# Reworking an antibody Fv against a bacterial four-helix bundle

The starting design was an antibody Fv that sat across a helix-loop-helix corner of a bacterial four-helix bundle protein, with its heavy chain (HC) on one helix and its light chain (LC) mainly around the preceding loop.

Target: MRVWSGGVALAEAVYAATRTFPEDERFGLTSQLRRAAVSIPSNIAEGWGRGSRADYRRFVIVARGSLYEVETQLLLSHRFGFLAQEAYADLRNQTQALSRQLQAMVRSLSASPQSP

Starting design: VH: EVKLVESGGGLGQPGGSLRLSCATSGFTIGNYWMNWARQPPGKALEWLGFIAKISVDSTTEYSASVKGRFTISRDNSQGILYLQMNTLRAEDSATYYCARSNNGLLLYWGQGTSVTVSS VL: DVLMTQTPLSLPVSLGDQASISCRFSQSLLGEGGKPPVEWYLQKSGQSPKLLIYKTSNRYSGVPDRFSGSGSGTDFTLKISRVEAEDLGVYYCFQALQLPYTFGGGTKLEIK

Modelled complex:
Amino acid sequence: MRVWSGGVALAEAVYAATRTFPEDERFGLTSQLRRAAVSIPSNIAEGWGRGSRADYRRFVIVARGSLYEVETQLLLSHRFGFLAQEAYADLRNQTQALSRQLQAMVRSLSASPQSP
Amino acid sequence: EVKLVESGGGLGQPGGSLRLSCATSGFTIGNYWMNWARQPPGKALEWLGFIAKISVDSTTEYSASVKGRFTISRDNSQGILYLQMNTLRAEDSATYYCARSNNGLLLYWGQGTSVTVSS
Amino acid sequence: DVLMTQTPLSLPVSLGDQASISCRFSQSLLGEGGKPPVEWYLQKSGQSPKLLIYKTSNRYSGVPDRFSGSGSGTDFTLKISRVEAEDLGVYYCFQALQLPYTFGGGTKLEIK
């Protein structure tokens, strides 16, 4: 639940930050960032609905992959000048906090109760 | 209503110290990036540094002109931003402003407090 | 540090004139493409600065449409299509893309 809420908040922040990206990026970084960010809470929710521990873990791993994609695209957006230092630092911190949560969740779903 | 009010300006001595305060209201100071800037009489604005929001570990950064001499801090419970100015120099004479940034934009500024460092 | 050179330093005008203020950076802020986050501020006499333009060309809320911003590479421009008395003051370009953040040297818009 907390990780899903964090994923939703990150997607909202990405949409806000990309609203003023260059028009030339409409089908570039704007689109890619938004798609990857939405994928995070979407996969968490889908995994929760699957009803098996193995399926849930699989969807959480996909969400983590989408988060790494967001992190890379945020860095590129900053280096290309679309994203100022403050906005980049805020989003990067959000992604790092969410990354810690997703990694803990993957470990929990892998380790306990010893027999997934 | 967002408000910022600087205080603590006045006359300083070369090599001395002053501490400026920026009283804030209308927002929770730890949720925002806070900046200091200055303007010597008749000259351009100069950004001095920031302190990041709490969620970004309150990280600070400084311009080269003040790094090592000035320290930005805040009291999150009282909503006060500080600028500790050590090793004062004549070129530190200026009007000092605090500013809250929103998404990298310096949207809210105080009225400024004047600092004069006698030569 | 990113150095920002504004020209002219003083810009005398008559009311109703078009005004154009330039800001040149010591190095490109662009990396690979797009519009950099270059801001323009106006500081009227005795006041603190106020934001006019953000991300090179976007007018902030309440800013009249006679103000426009443009630029690419290292060269950026603020234009005022028809100067009014309330536009007088000192204009600054600003960047918060790279640390340390830097202001331009200022351009004083004044009546001739």
């Amino acid at each position: 639940m907390r990780v899903w809420s964090g994923g939703v908040a990150l997607a909202e922040a990405v949409y806000a930050a990309t609203r003023t990206f260059p028009e030339d990026e409409r089908f570039g970084l704007t689109s890619q960032l938004r798609r990857a960010a939405v994928s995070i809470p979407s996969n968490i929710a889908e995994g929760w609905g699957r009803g098996s521990r193995a399926d849930y873990r699989r969807f959480v791993i996909v969400a983590r992959g989408s988060l790494y994609e967001v992190e890379t695209q945020l860095l590129l957006s900053h280096r290309f000048g679309f994203l100022a230092q403050e906005a980049y630092a805020d989003l990067r911190n959000q992604t790092q906090a969410l990354s810690r949560q997703l990694q803990a969740m993957v470990r929990s779903l892998s380790a306990s109760p010893q027999s997934p | 209503e967002v408000k910022l009010v600087e205080s603590g300006g006045g006359l300083g001595q070369p090599g001395g110290s002053l501490r400026l305060s920026c009283a804030t209201s209308g927002f929770t100071i730890g949720n925002y990036w806070m900046n200091w800037a200055r303007q010597p009489p008749g000259k351009a604005l100069e950004w001095l540094g920031f302190i990041a929001k709490i969620s970004v570990d309150s990280t600070t950064e400084y311009s080269a002109s003040v790094k090592g001499r000035f320290t930005i801090s805040r009291d999150n419970s009282q909503g006060i931003l500080y600028l500790q100015m050590n090793t004062l120099r004549a070129e530190d004479s200026a009007t000092y402003y605090c500013a809250r940034s929103n998404n990298g934009l310096l949207l809210y500024w105080g009225q400024g407090t004047s600092v004069t460092v006698s030569s | 540090d990113v150095l920002m050179t504004q020209t002219p330093l003083s810009l005398p005008v008559s009311l109703g004139d078009q005004a154009s203020i330039s800001c040149r950076f010591s190095q490109s802020l662009l990396g690979e493409g797009g519009k950099p986050p270059v801001e323009w501020y106006l500081q009227k006499s005795g006041q603190s600065p106020k934001l006019l333009i953000y991300k090179t060309s976007n007018r902030y809320s309440g800013v009249p449409d006679r103000f426009s911003g443009s630029g690419s590479g290292t060269d950026f421009t603020l234009k005022i299509s028809r100067v009014e008395a309330e536009d007088l003051g000192v204009y600054y370009c600003f960047q918060a893309l790279q640390l340390p953040y830097t202001f331009g040297g200022g351009t004083k818009l004044e009546i001739k």

All structures and binding changes here came from a prediction model's assessment of each variant's interface, not from measurement. Numbering is sequential along each chain, and residues without an HC or LC label belong to the target.

HC W33 lay against E86, A89 and D90, and HC K53 formed a salt bridge with D90. HC CDR3 hydrogen-bonded to E86, while HC S55 and HC V56 reached N93. LC CDR3 covered G81 and Q85, LC P37 also touched G81, and LC K55 bridged T20 and the backbone of F82. This design served as the initial lead.

## The E86–D90 helix and LC CDR3

The first variant changed HC W to Y at position 33 and HC L to I at position 105. The tryptophan had covered E86, A89 and D90 and hydrogen-bonded to D90, while the leucine had no stable contact. For this variant, predicted affinity declined. The model could not place it confidently. Tyrosine may not reproduce the indole's broad face and hydrogen-bond geometry, though the isoleucine could also have disturbed HC CDR3.

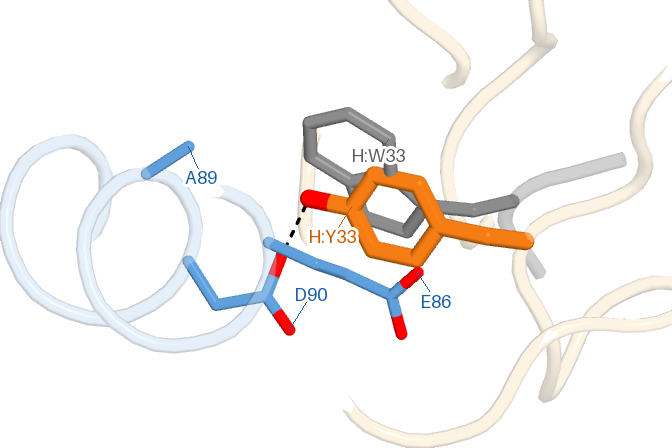
HC W to Y at position 33 beside E86, A89 and D90, with the old side chain gray, the new one orange and target residues blue. These views use one predicted model apiece and draw its polar contacts as dashes; the discussion ignores those that don't recur across predictions.

Next came HC K to H at position 53 and LC L to H at position 99. The lysine had paired with D90, and the leucine had rested on Q85. The modelled grip loosened sharply, and no reliable pose emerged. Histidine is shorter than lysine and mostly neutral, so a lost salt bridge is a plausible cause, possibly compounded by the polar ring replacing the leucine.

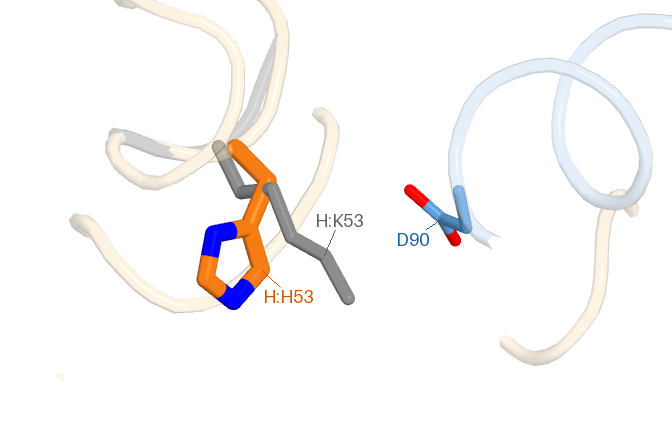
HC K to H at position 53 near D90, with the variant laid onto the earlier design's pose.

Another variant took LC A to I at position 96 and LC L to K at position 97. The alanine had made a backbone-to-backbone hydrogen bond with Q85, and the leucine had lain against G81. The pair yielded a binder predicted to hold the target far less firmly than the current lead. Its placement was uncertain. Bulk at 96 might have disturbed that close backbone approach, or the charge at 97 might have suited the loop poorly.

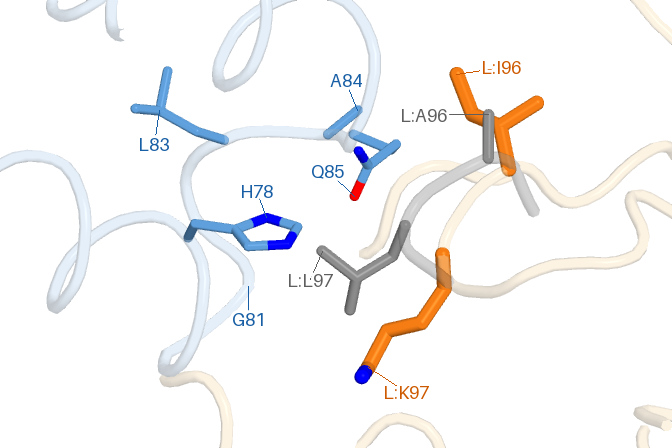
LC A to I at position 96 and L to K at position 97, with H78, G81, L83, A84 and Q85.

## The CDR1 loops and the surface around G81

HC Y to S at position 32 was paired with LC G to N at position 31. The tyrosine had no consistent contact, and the glycine only grazed F80. Swapping these in left predicted binding about the same. Neither new residue engaged the target, which suggested that both sites were peripheral.

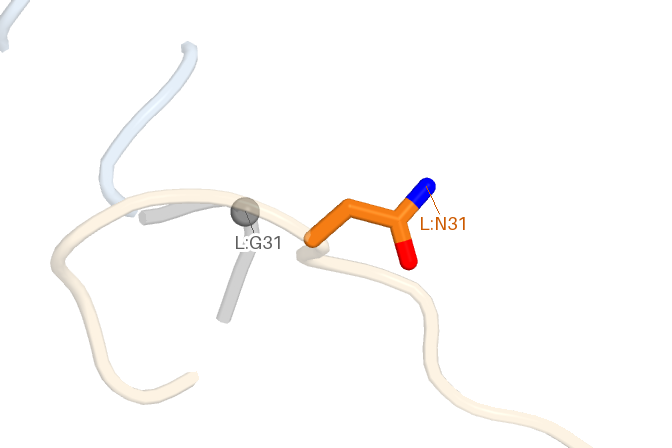
LC G to N at position 31, with the old binder laid onto the new pose and no target residue close enough to draw.

HC W to L at position 33, in the residue spanning E86, A89 and D90, came with LC L to M at position 97, over G81. This variant came out behind the current lead in the prediction. The methionine spread across G81, L83 and A84, and LC L30 picked up G81 as LC P37 lost it. However, HC L33 reached only E86, and HC S101 and HC N103 lost their hydrogen bonds to that glutamate. The indole probably supported the surrounding polar network as well as making its own contacts.

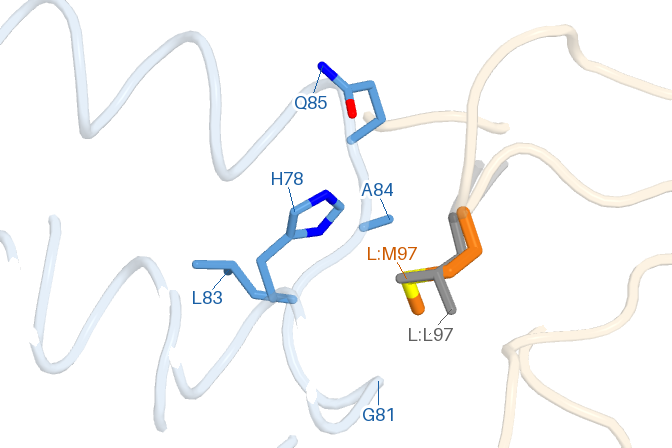
LC L to M at position 97, with H78, G81, L83, A84 and Q85.

The next variant made LC L to I at both positions 97 and 99, which had touched G81 and Q85 respectively. With these isomers in place, computed affinity held about steady. Both contacts survived, and LC I97 also reached A84. These sites apparently tolerated a reshaped aliphatic side chain.

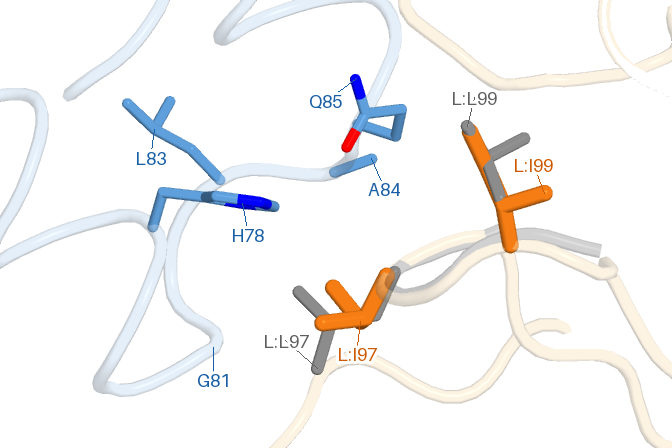
LC L to I at positions 97 and 99, with H78, G81, L83, A84 and Q85.

HC S to A at position 101 was combined with LC L to I at position 30. The serine had hydrogen-bonded to E86, while the leucine brushed R79, F80 and G81. Predicted affinity for this variant declined steeply, and the model settled on no dependable pose. Alanine lacks the hydroxyl that served the E86 carboxylate, making it the likelier culprit, although a shift in LC CDR1 could not be excluded.

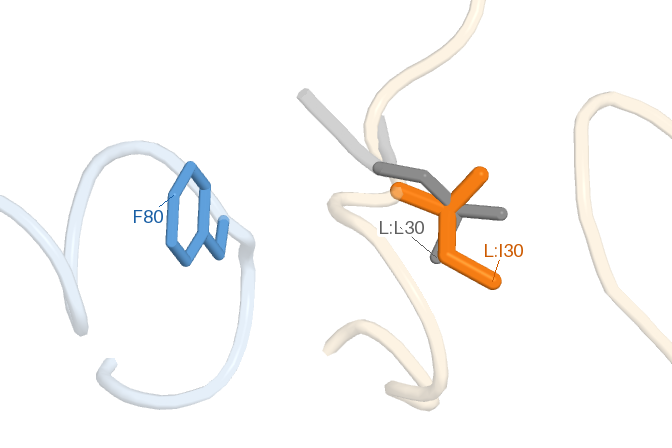
LC L to I at position 30, near F80.

HC K to H at position 53, the D90 salt-bridge partner, returned alongside LC L to Q at position 97, over G81. The predicted grip loosened. The glutamine hydrogen-bonded to H78 and to the backbones of H78 and L83, and LC L30 settled against G81, but the histidine hardly reached D90. Both variants carrying this histidine had now fallen behind, pointing to the value of a long, positive side chain there.

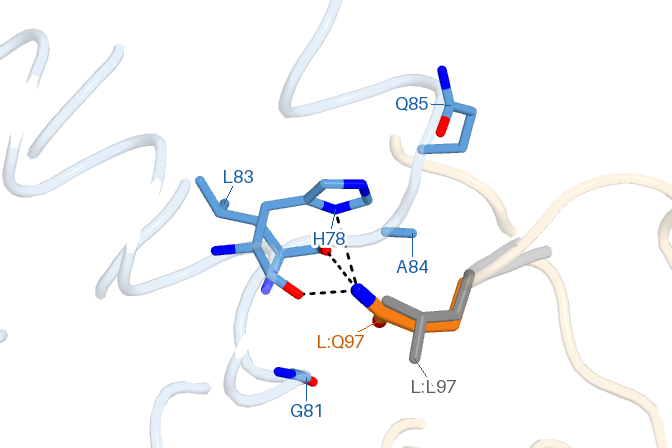
LC L to Q at position 97, with H78, G81, L83, A84 and Q85.

Then came LC A to S at position 96, whose backbone bonded to Q85, and LC L to V at position 97, against G81. These yielded a binder expected to grip more firmly, so it became the current lead and both substitutions were carried forward. The serine kept the backbone bond and the valine still touched G81, so the contacts did not explain the gain. Compact side chains may simply have seated the loop better.

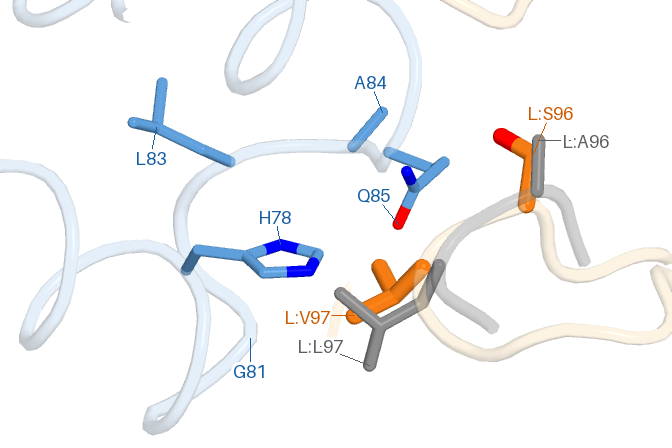
LC A to S at position 96 and L to V at position 97, with H78, G81, L83, A84 and Q85.

## The rim and the pocket around Q85 and E86

On that background, LC L to Y at position 30 and LC K to E at position 35 replaced two residues with no persistent contact. Swapping them in left a weaker predicted binder. The tyrosine lay against G81, the glutamate touched T20 and made a backbone-to-backbone bond with it, and LC P37 gained A84. These added contacts did not account for the decline, though the bulk or charge reversal may have strained LC CDR1.

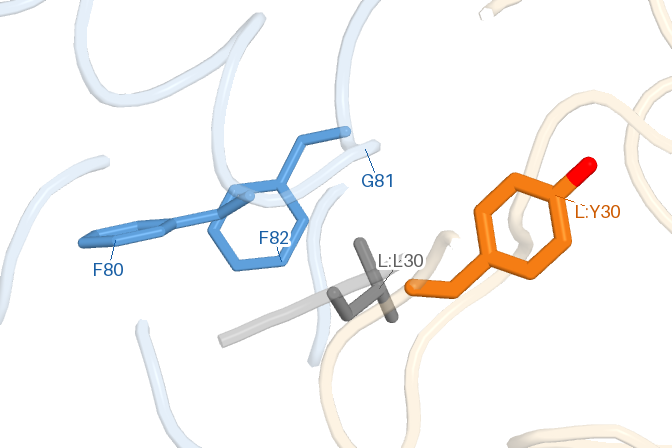
LC L to Y at position 30, with F80, G81 and F82.

HC F to S at position 50 and HC N to Y at position 102 altered residues that only skimmed Q85 and E86, respectively. This variant was predicted to come out behind the current lead. The serine lost touch with the target, and the tyrosine remained marginal at E86. HC N103 gained contact with A87 but lost its backbone bond to E86. Either substitution might have shifted HC CDR3 away from its preferred fit.

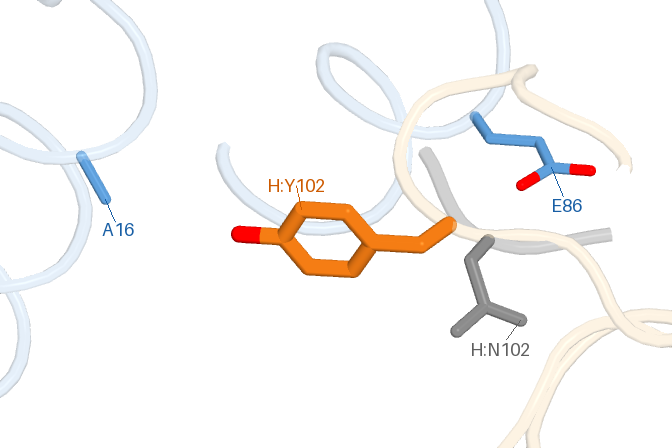
HC N to Y at position 102, with A16 and E86.

LC G to I at position 33, a site without regular contact, accompanied LC Y to A at position 101, where the ring had leaned on Q85. With these in the binder, modelled affinity fell. The isoleucine reached F80, HC N103 touched A87 and LC L30 touched R79, but the alanine no longer met Q85. Gains at the rim seemingly failed to pay for removing an aromatic wall beside that glutamine.

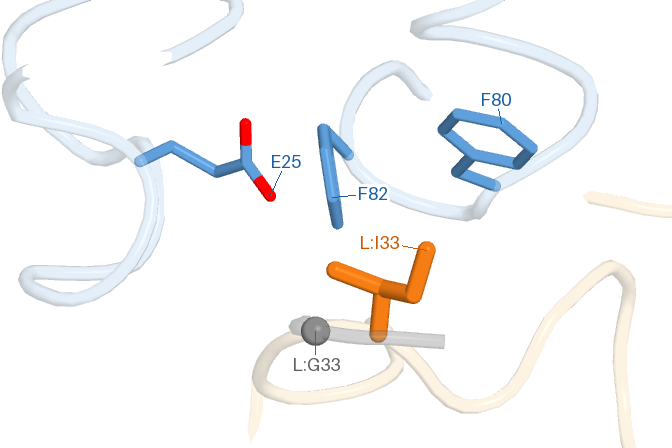
LC G to I at position 33, with E25, F80 and F82.

The following variant made HC W to T at position 33, over E86, A89 and D90, and LC E to Y at position 32, which had no lasting contact. Its predicted affinity declined sharply, with no trustworthy pose. Threonine is too small to cover the same stretch of helix. Every replacement of this tryptophan had done worse, which implicated it strongly, although each came with a second substitution.

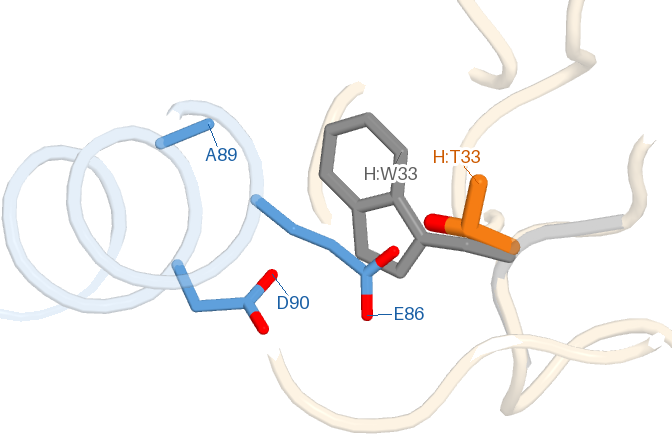
HC W to T at position 33 near E86, A89 and D90, with the variant laid onto the earlier design's pose.

HC Y to S at position 32 was tried again, now with LC G to V at position 34. Neither old residue had a steady contact. The computed grip tightened, and this variant became the current lead, keeping both substitutions. The serine stayed clear of the target, the valine just brushed R79, and LC K55 gained a hydrogen bond to the T20 backbone. The serine's earlier neutral showing hinted that the valine mattered more, perhaps by stiffening LC CDR1, but the background and partner substitution differed.

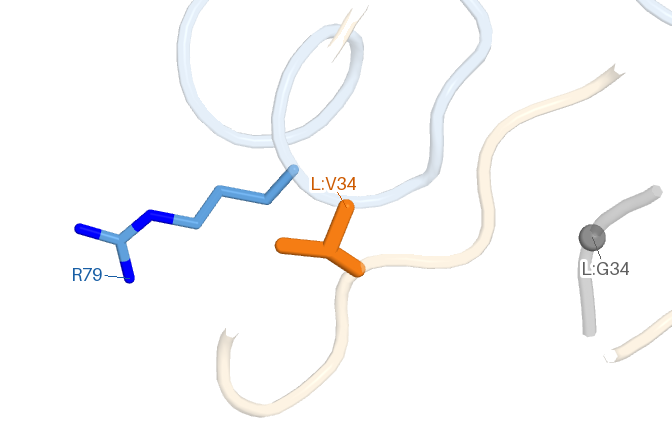
LC G to V at position 34 near R79, with the old binder laid onto the new pose.

## The polar contacts at E86, D90 and T20

HC S to R at position 101, a hydrogen-bond donor to E86, was paired with LC P to G at position 37, which had rested on G81. This yielded a binder predicted to grip far less firmly than the current lead, and it could not be positioned with confidence. Arginine complements glutamate in charge but may not have fitted a serine-sized space. Replacing proline with glycine could also have left LC CDR1 too flexible.

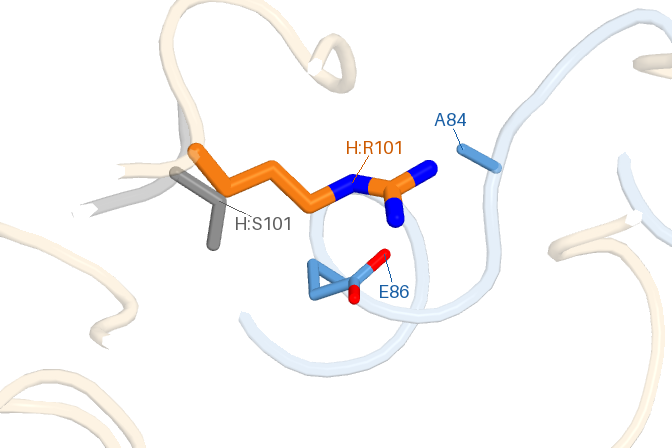
HC S to R at position 101, with A84 and E86.

K to R was then made at both HC position 53 and LC position 55. The HC lysine had paired with D90, while the LC lysine had touched T20 and hydrogen-bonded to it and to the T20 and F82 backbones. Swapping in the arginines left a stronger predicted binder, and both were kept. HC R53 preserved the salt bridge. LC R55 retained its T20 contact and hydrogen bond, and its backbone partners became G81 and F82, while LC P37 lost G81. Guanidinium keeps the charge and offers more hydrogen-bond donors, which plausibly suited either site.

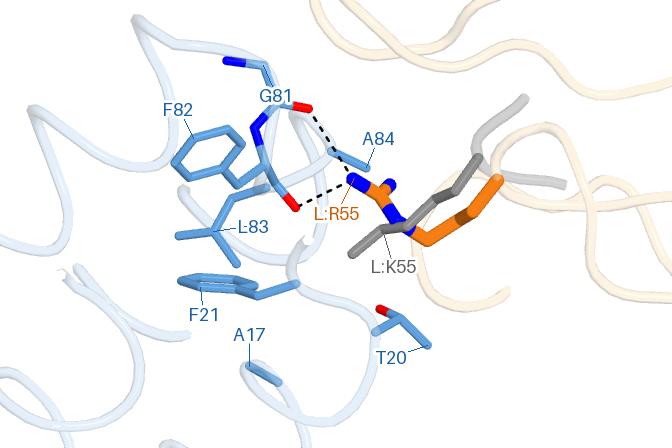
LC K to R at position 55, with A17, T20, F21, G81, F82, L83 and A84.

## The resulting design and what the target favors

That variant was the best overall, with a confidently modelled interface and far better predicted binding than the start. It carried HC S32 and R53, plus LC V34, R55, S96 and V97. In its model, HC F50 also rested on Q85, HC V56 lay against D90, and LC K35 shared a backbone hydrogen bond with F80.

Final design: VH: EVKLVESGGGLGQPGGSLRLSCATSGFTIGNSWMNWARQPPGKALEWLGFIARISVDSTTEYSASVKGRFTISRDNSQGILYLQMNTLRAEDSATYYCARSNNGLLLYWGQGTSVTVSS VL: DVLMTQTPLSLPVSLGDQASISCRFSQSLLGEGVKPPVEWYLQKSGQSPKLLIYRTSNRYSGVPDRFSGSGSGTDFTLKISRVEAEDLGVYYCFQSVQLPYTFGGGTKLEIK

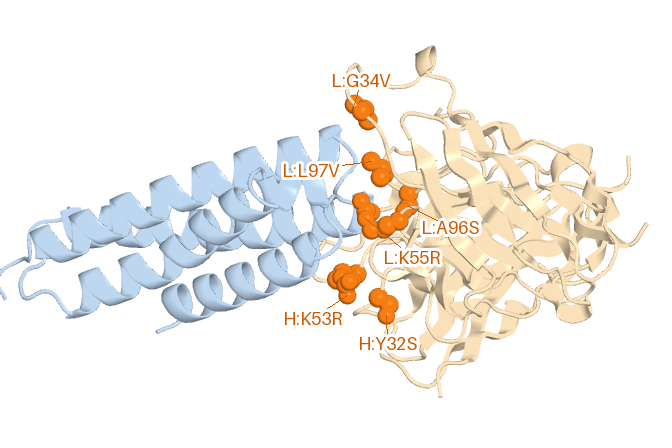
The whole final complex, with the target pale blue, the binder pale orange and side chains that differ from the start shown as orange spheres.

Since substitutions came in pairs, the preferences at individual positions remain inferences. Along the Q85–D90 helix, the predictions favored tryptophan at HC 33, a long positive side chain at HC 53, and a small hydroxyl at HC 101 working with the HC CDR3 backbone to hold E86. Around Q85, they favored aromatic rings at HC 50 and LC 101 and an aliphatic residue at LC 99. Near the G81 loop, they favored a small residue at LC 96, a compact hydrophobe at LC 97, and arginine at LC 55 to reach T20 and the loop backbone. Valine at LC 34 may have helped from the edge.

The predictions argued against shrinking HC W33, removing the charge opposite D90, or crowding or stripping the hydrogen bonds to E86. Extra contacts at the rim did not rescue any variant that gave up those central interactions.